Engineer: The target is pantothenate synthetase from Actinomycetes: MTRLITTIAEMRDIRASLTGRVGLVPTMGSLHDGHLTLMRRAREQSDVLIVSDFVNPLQFGPNEDYDRYPRDLDGDLAKVDGLADYLFAPSAEEMYPAEEPFQVDVGRIGTVFEGAMRPGHFNGVATVVLKLFTIIRPDIAVFGQKDAQQLAVIRRLVRDFNVPVDIIPAPISREGSGLARSSRNAYLDEDGRWHALALSGLLKDLSGRRMPAPELLHALEQARATSSTDVQWDYAEAVDPATFEPIDSSFTGDAVVIVAARVQGVRLLDNAEITVGT

The starting minibinder, 67 residues long, is: DDEDYEEEIRELAEELIDFSETIDEDDPEERKEAAKLFKEFLEMVKDSGNDEFEEMFEHFLDFLDSF

Backbone model:
């Protein structure tokens, strides 16, 4: 039976008694099958699995929307039973007792793409992840690859602060059609779900071909030029995962293709790792 | 009552978020209901003239899909 922990002091006491590999899956609660998939991946690679359940106010814009975010701790606890050893669910007051908490400034990596549309968001993410890592001291932490920019920020945080945590990406969960799983898919009707395959279809096509950077950049330019009332591209870019900056025509090595598009008013994200050749 | 209208928009957004977390995607009635409610939400946001509601809703969806 999963043990619920609500204070930092208790979490630290428990952590000090643990032996073996400790895995962490950070969440903001409201758990679904996508989260459980991350936890199974973490379970396979750890002797003890800790899941955190914390709605981080630093990632929110206006305070009122934070207060309205749905919370179901009892439901979350039931869903992780038999899968996680501990559920760490501190209050906002427990995590941020000061009126103006210290924050991590992630710099430029937090200001492009999703960060351009959500100022301050990735600083909030980096701040809470660093706190969780210092409270829990996991050996590994699993994050979904679907949020490619977040994953890049967290990897940069770990590298630049020399945090001894292995960051393990979980592959994007997909429907049988190839559509990346998302809470947003619920709002697409059947025509919208068909059009949404433009994102995964582009990524599958690009991943299946080895090409030099100029060819890849041209293919992405062509994709952006196909925006229509059915699929409206916000971006389709290839980035260096270390900097999250667009690659140039001389790039070779591992890149990430990131896409964002609107279908029936629903904003969809997807990405794929690709090796850019010569 | 503009405040009542804005509260209705917020309540609909909360209902949509609850629906996205509990929907049986194999149930065609649930899929149709969610799509209908979302269209109603978009129309109410447009009629309100307040761009903040769409931004707030996008923010909630991002949280559902993040850690």
């Amino acid at each position: 039976m999963t043990r619920l922990i609500t204070t930092i002091a208790e979490m630290r006491d428990i952590r000090a008694s643990l032996t073996g590999r400790v895995g962490l899956v950070p969440t903001m609660g409201s758990l679904h099958d996508g989260h459980l998939t991350l936890m199974r991946r973490a379970r396979e690679q750890s002797d003890v699995l800790i899941v955190s359940d914390f709605v981080n106010p630093l990632q929110f814009g206006p305070n009122e929307d934070y207060d309205r975010y749905p919370r179901d701790l009892d439901g979350d606890l039931a869903k992780v039973d038999g899968l996680a050893d501990y559920l760490f669910a501190p209050s906002a007051e427990e995590m941020y007792p000061a009126e103006e908490p210290f924050q991590v400034d992630v710099g430029r990596i937090g200001t492009v793409f999703e960060g351009a549309m959500r100022p301050g968001h990735f600083n909030g993410v980096a701040t809470v992840v660093l706190k969780l890592f210092t409270i829990i001291r996991p050996d590994i932490a699993v994050f979904g690859q679907k949020d490619a920019q977040q994953l890049a920020v967290i990897r940069r945080l770990v590298r630049d602060f020399n945090v001894p945590v292995d960051i393990i990406p979980a592959p994007i969960s997909r429907e049988g059609s190839g559509l990346a799983r998302s809470s947003r898919n619920a709002y697409l009707d059947e025509d919208g779900r068909w059009h949404a395959l433009a994102l995964s279809g582009l990524l599958k096509d690009l991943s299946g071909r080895r090409m030099p950077a100029p060819e890849l950049l041209h293919a992405l330019e062509q994709a952006r030029a196909t925006s229509s009332t059915d699929v409206q591209w916000d971006y389709a870019e290839a980035v260096d995962p270390a900097t999250f900056e667009p690659i140039d025509s001389s790039f070779t090595g591992d890149a990430v293709v990131i896409v964002a598009a609107r279908v029936q008013g629903v904003r969809l994200l997807d990405n794929a790792e690709i090796t850019v050749g010569t | 009552d503009d405040e009542d209208y804005e509260e209705e928009i917020r309540e609909l957004a909360e209902e949509l978020i609850d629906f996205s977390e509990t929907i049986d995607e194999d149930d065609p009635e649930e899929r149709k209901e969610a799509a209908k409610l979302f269209k109603e939400f978009l129309e109410m946001v447009k009629d309100s003239g307040n761009d903040e509601f769409e931004e707030m809703f996008e923010h909630f969806l991002d949280f559902l899909d993040s850690f």

Where does it sit?

Analyst: Its three helices lie between the target's Gln59–Pro70 and Ser182–Glu190 stretches, also reaching Arg118 and Arg262. All structures and binding outcomes here are computed predictions, not measurements. Mutated residues are the binder's, and the partners they touch are the target's.

Engineer: Start with H59A and F63N. His59 hydrogen-bonds to Gln59's backbone and touches the target's Phe60; Phe63 contacts both, plus Met28 and Tyr69. Would this candidate lose grip?

Analyst: No, its predicted grip tightens, making it the baseline. Ala59 touches the target's Glu64, while Asn63 keeps most of the packing and hydrogen-bonds to Arg118 and Tyr69. This partly polar spot may suit an amide better than a ring.

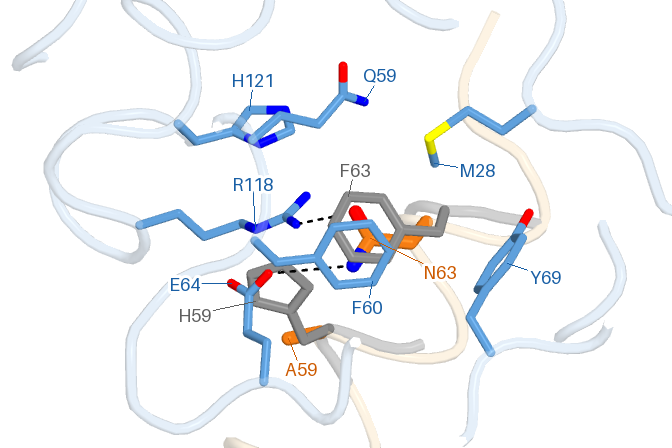
F63N and H59A near the target's Met28, Tyr69 and Arg118, with old side chains gray, new ones orange and target residues blue. The close-ups each come from a single predicted structure, whose polar contacts are dashed; some don't hold up in repeat predictions, and the text doesn't count them.

Engineer: Take L42H and E54D. Leu42 rests on Gly265; Glu54 forms a salt bridge with Arg262. How would you classify the effect on binding?

Analyst: Decreased, in the prediction. His42 still meets Gly265, but Asp54 loses the bridge, probably because it is one carbon shorter.

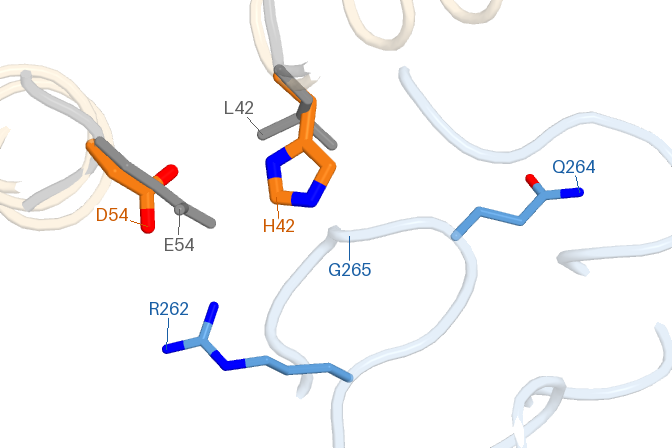
L42H and E54D near the target's Arg262 and Gly265.

Engineer: Consider E25Q and M56Q. Glu25 sits near the like-charged Glu175; Met56 grazes the target's Asn63. Do they weaken or strengthen the association?

Analyst: They are predicted to strengthen it, and both carry forward. Gln25 hydrogen-bonds to Ser182's backbone and contacts Asn185 and Ala186; Gln56 bonds to Asn63's backbone. Neutral amides plausibly help by removing repulsion and supplying hydrogen-bond donors.

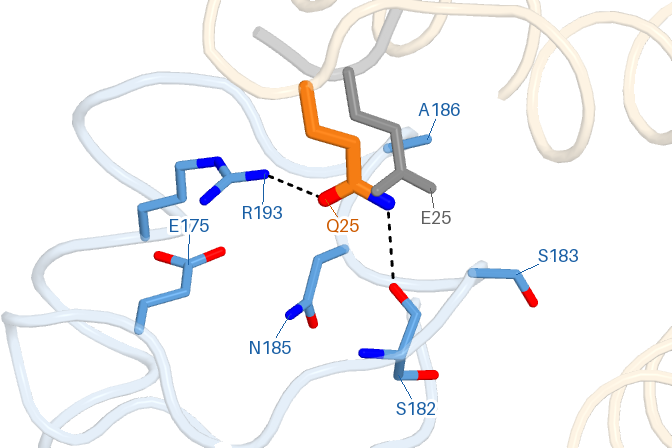
E25Q near the target's Glu175, Ser182 and Asn185.

Engineer: Now L16I and D65G. Leu16 lies against Tyr187 and makes a backbone hydrogen bond with it; the binder's Asp65 bonds to Ser182 and Ser183. Would the grip loosen?

Analyst: Yes, sharply, in the model. Ile16 keeps the packing without the bond, and Gly65 holds nothing steadily. Glycine removes the carboxylate and may also destabilize the helix.

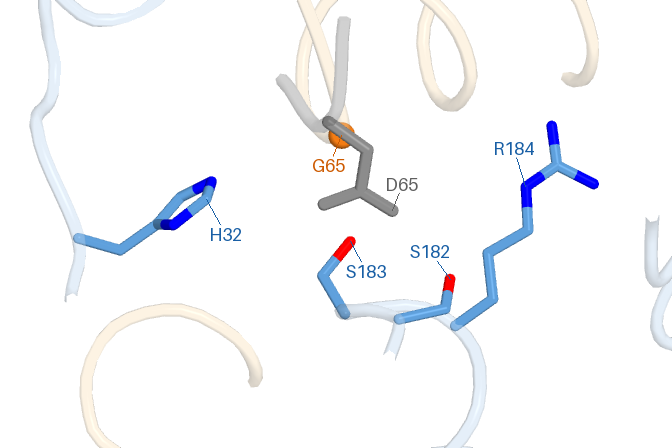
D65G near the target's Ser182, Ser183 and Arg184.

Engineer: What about D62E and D65N? Asp62 bridges Arg118 and Arg184 near Glu114; the binder's Asp65 holds those serines. Is binding increased, decreased or unchanged?

Analyst: Predicted binding decreases. Glu62 loses the Arg118 bridge and approaches another acid, Asp147, while Asn65 only brushes the serines. Both length and charge seem to matter here.

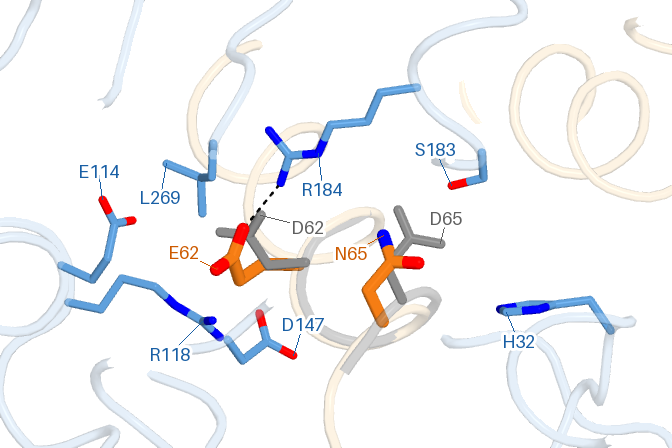
D62E and D65N near the target's Arg118, Asp147, Ser183 and Arg184.

Engineer: Next come E14Y and E21I. Glu14 pairs with Arg68; Glu21 hardly reaches Ser30 and Pro70. Is the association weaker or stronger?

Analyst: Stronger, as computed, giving a new baseline. Tyr14 lies against Arg68 and hydrogen-bonds to the target's Asp65, while Ile21 rests on Pro70. Added packing may outweigh the lost salt bridge.

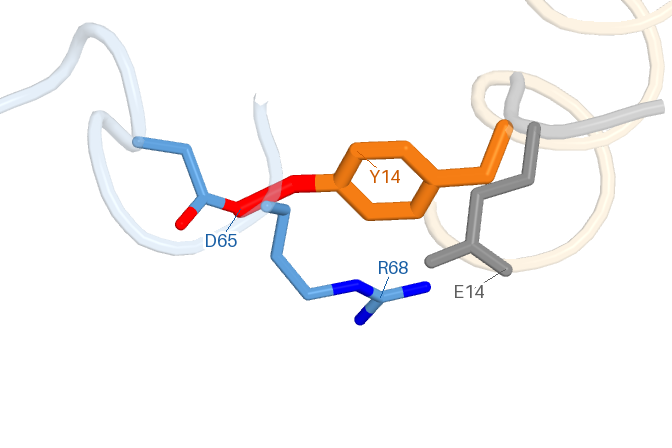
E14Y near the target's Asp65 and Arg68.

Engineer: Try K39G and A59L. Lys39 bridges to Asp189; Ala59 touches the target's Glu64. Would this candidate lose grip?

Analyst: Yes, its modelled grip loosens. Gly39 gives up the bridge, and Leu59 extends to Arg118. That extra contact apparently cannot offset the lost charge pair, and may itself crowd the site.

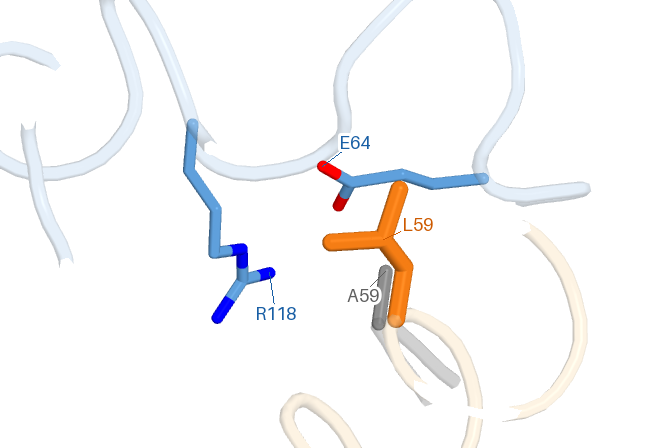
A59L near the target's Glu64 and Arg118.

Engineer: Take F38L and A59V. Phe38 covers Tyr187, Gly265 and Val266; Ala59 meets the target's Glu64. How does binding change?

Analyst: It is expected to decrease. Leu38 retains only Tyr187, suggesting that spanning this patch takes a ring. Val59 also reaches Arg118, so added bulk there could share the blame.

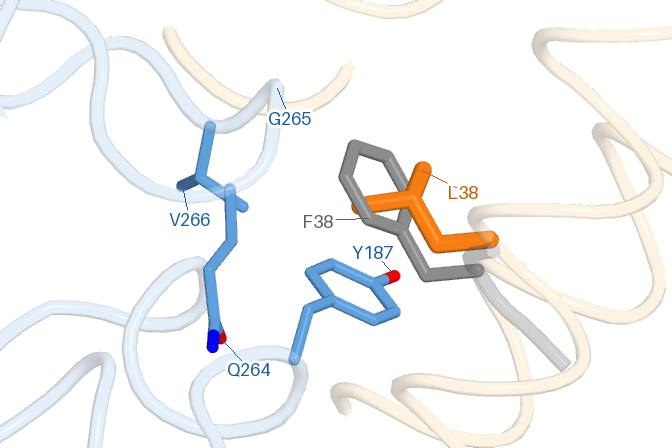
F38L near the target's Tyr187, Gly265 and Val266.

Engineer: Consider R10Q and S20A. Arg10 now has no steady partner; Ser20 touches Ser183. Do they weaken or strengthen the association?

Analyst: Neither appreciably, by prediction, so the baseline stays. Gln10 also lacks a partner, and Ala20 skims Ser183 and Tyr187. Both positions seem to contribute little.

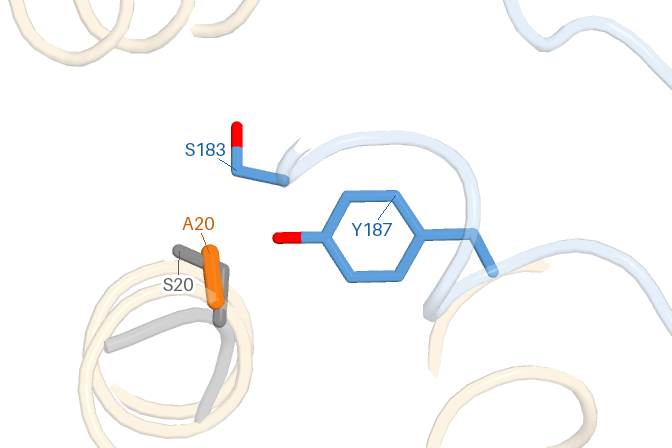
S20A near the target's Ser183 and Tyr187.

Engineer: Now A35Y and F60I. Ala35 sits against Asp189; the binder's Phe60 contacts Arg68, Tyr69 and Pro70. Would the grip loosen?

Analyst: Yes, the predicted loss is large. The binder has no reliable modelled placement, so new contacts are unknown. Tyrosine may not fit, or isoleucine may poorly replace the ring.

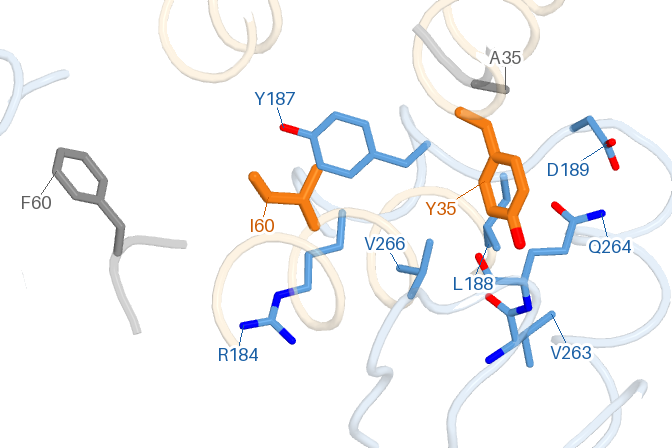
A35Y and F60I overlaid on the baseline's pose, with the target's Tyr187, Asp189 and Gln264.

Engineer: What about F19I and A35S? Phe19 has no steady target contact; Ala35 touches Asp189. How would you classify the effect?

Analyst: Predicted binding increases, and both join the baseline. Ser35 keeps Asp189 and hydrogen-bonds to Tyr187's backbone, so a small hydroxyl seems to fit. Ile19 stays off the target; contacts cannot explain any contribution from it.

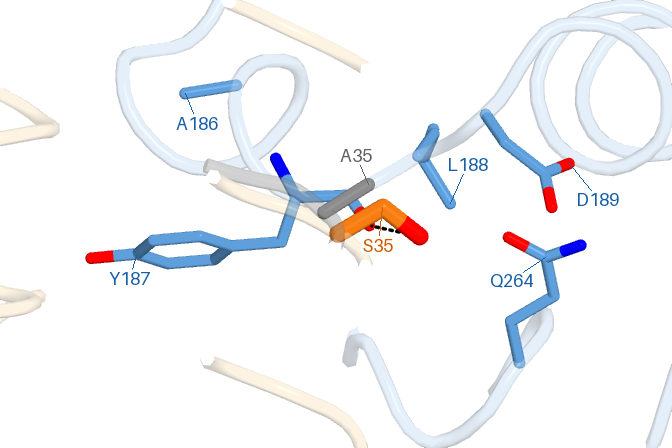
A35S near the target's Tyr187 and Asp189.

Engineer: Next are E58R and D62E. Glu58 bridges Arg262 and makes a backbone bond with Arg184; Asp62 bridges Arg118 and Arg184. Is the association weaker or stronger?

Analyst: Weaker, in the model. Arg58 merely touches Arg267, Glu62 trades Arg184 for Arg267, and the binder's Glu54 loses Arg262. A positive charge probably suits this arginine cluster poorly.

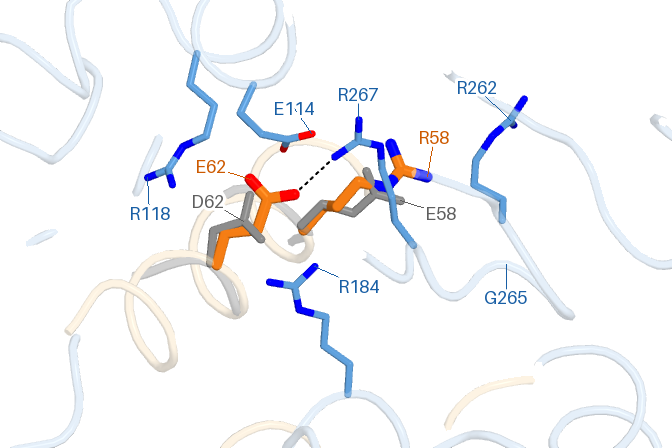
E58R and D62E near the target's Arg118, Arg184, Arg262 and Arg267.

Engineer: Try L16F and F60E. Leu16 holds Tyr187; the binder's Phe60 lies across the target's Asp65, Arg68, Tyr69 and Pro70. Would this candidate lose grip?

Analyst: Yes, its computed grip loosens greatly. Phe16 preserves both Tyr187 interactions, but Glu60 touches only the target's Glu64 and Asp65 backbone. Losing the ring's broad packing is the likelier cause.

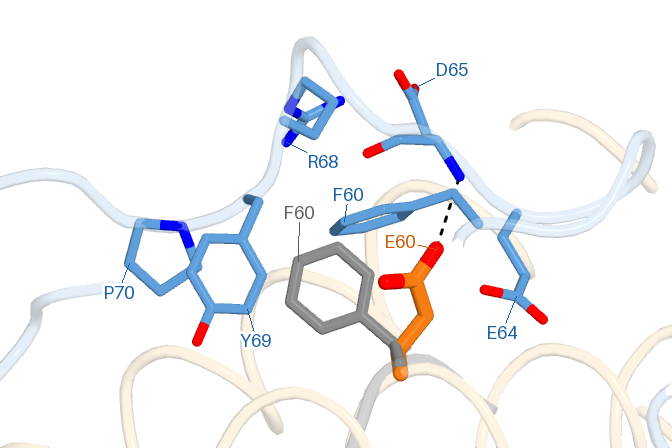
F60E near the target's Glu64, Asp65, Arg68, Tyr69 and Pro70.

Engineer: Take Q25Y and L64E. Gln25 bonds to Ser182 and touches Asn185 and Ala186; Leu64 rests on Tyr69 and Pro70. Is binding increased, decreased or unchanged?

Analyst: Essentially unchanged, as predicted, so neither is kept. Tyr25 bonds to Ser183's backbone and keeps the packing, while the binder's Glu64 swaps packing for a backbone bond with Tyr69. These trades may balance.

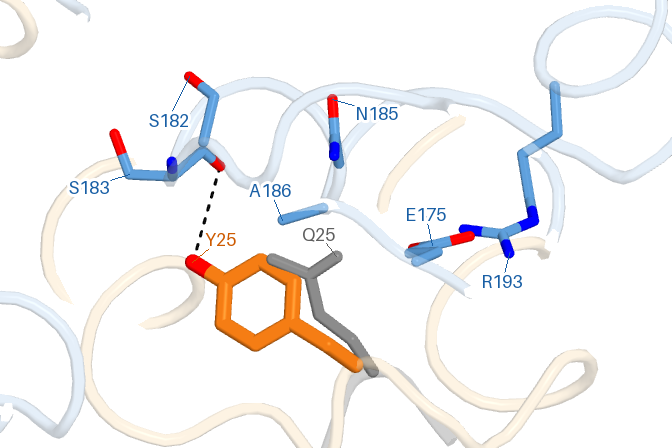
Q25Y near the target's Ser182, Ser183, Asn185 and Ala186.

Engineer: Consider S20A and F38Y. Ser20 touches Ser183; Phe38 covers Tyr187, Gly265 and Val266. Do they weaken or strengthen the association?

Analyst: Neither, by prediction, and the baseline stands. Ala20 makes only glancing contacts. Tyr38 keeps all three partners and bonds to Gly265's backbone, suggesting that the ring matters more than the hydroxyl.

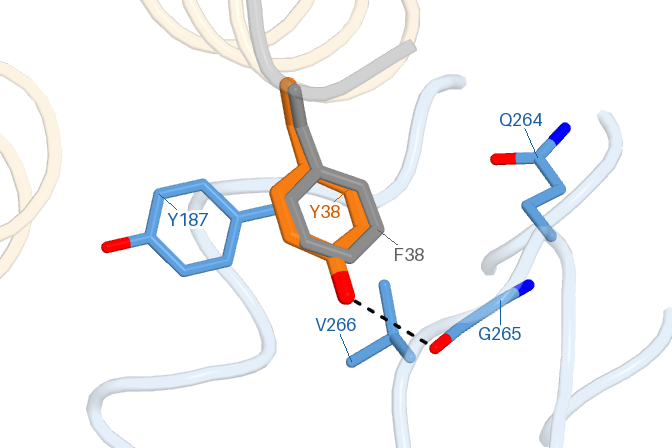
F38Y near the target's Tyr187, Gly265 and Val266.

Engineer: Which design is best overall?

Analyst: The one carrying E14Y, F19I, E21I, E25Q, A35S, M56Q, H59A and F63N, predicted to bind far better than the start, with a confidently modelled interface: DDEDYEEEIRELAYELIDISITIDQDDPEERKEASKLFKEFLEMVKDSGNDEFEEQFEAFLDNLDSF

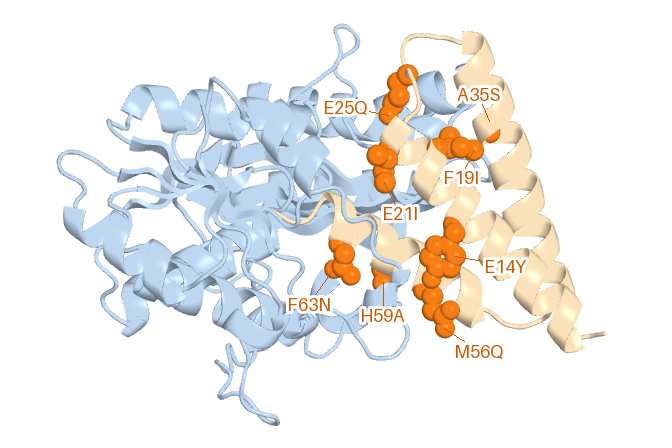
The whole final complex, with the target pale blue, the binder pale orange and side chains that differ from the start as orange spheres.

Engineer: What does this target want from a binder?

Analyst: Mutations came in pairs, so individual credit is inferred. The predictions favor binder rings at 38, against the target's Tyr187 and Val266, and at 60, against its Arg68–Pro70 stretch. They favor binder acids Glu54, Glu58 and Asp62 facing the target's arginines, Asp65 facing its Ser183, and Lys39 facing its Asp189.

Around these, the favored binder packs with Tyr14, Leu16 and Ile21, has neutral polar groups at 25, 56 and 63, and stays small at 35 and 59. Its Phe67 fills a hydrophobic pocket including the target's Val125, Val128 and Phe143, though that position is never varied.

The predictions argue against removing either ring, putting glycine at polar anchors, changing the length or charge of those acids, or adding a positive charge among the target's arginines.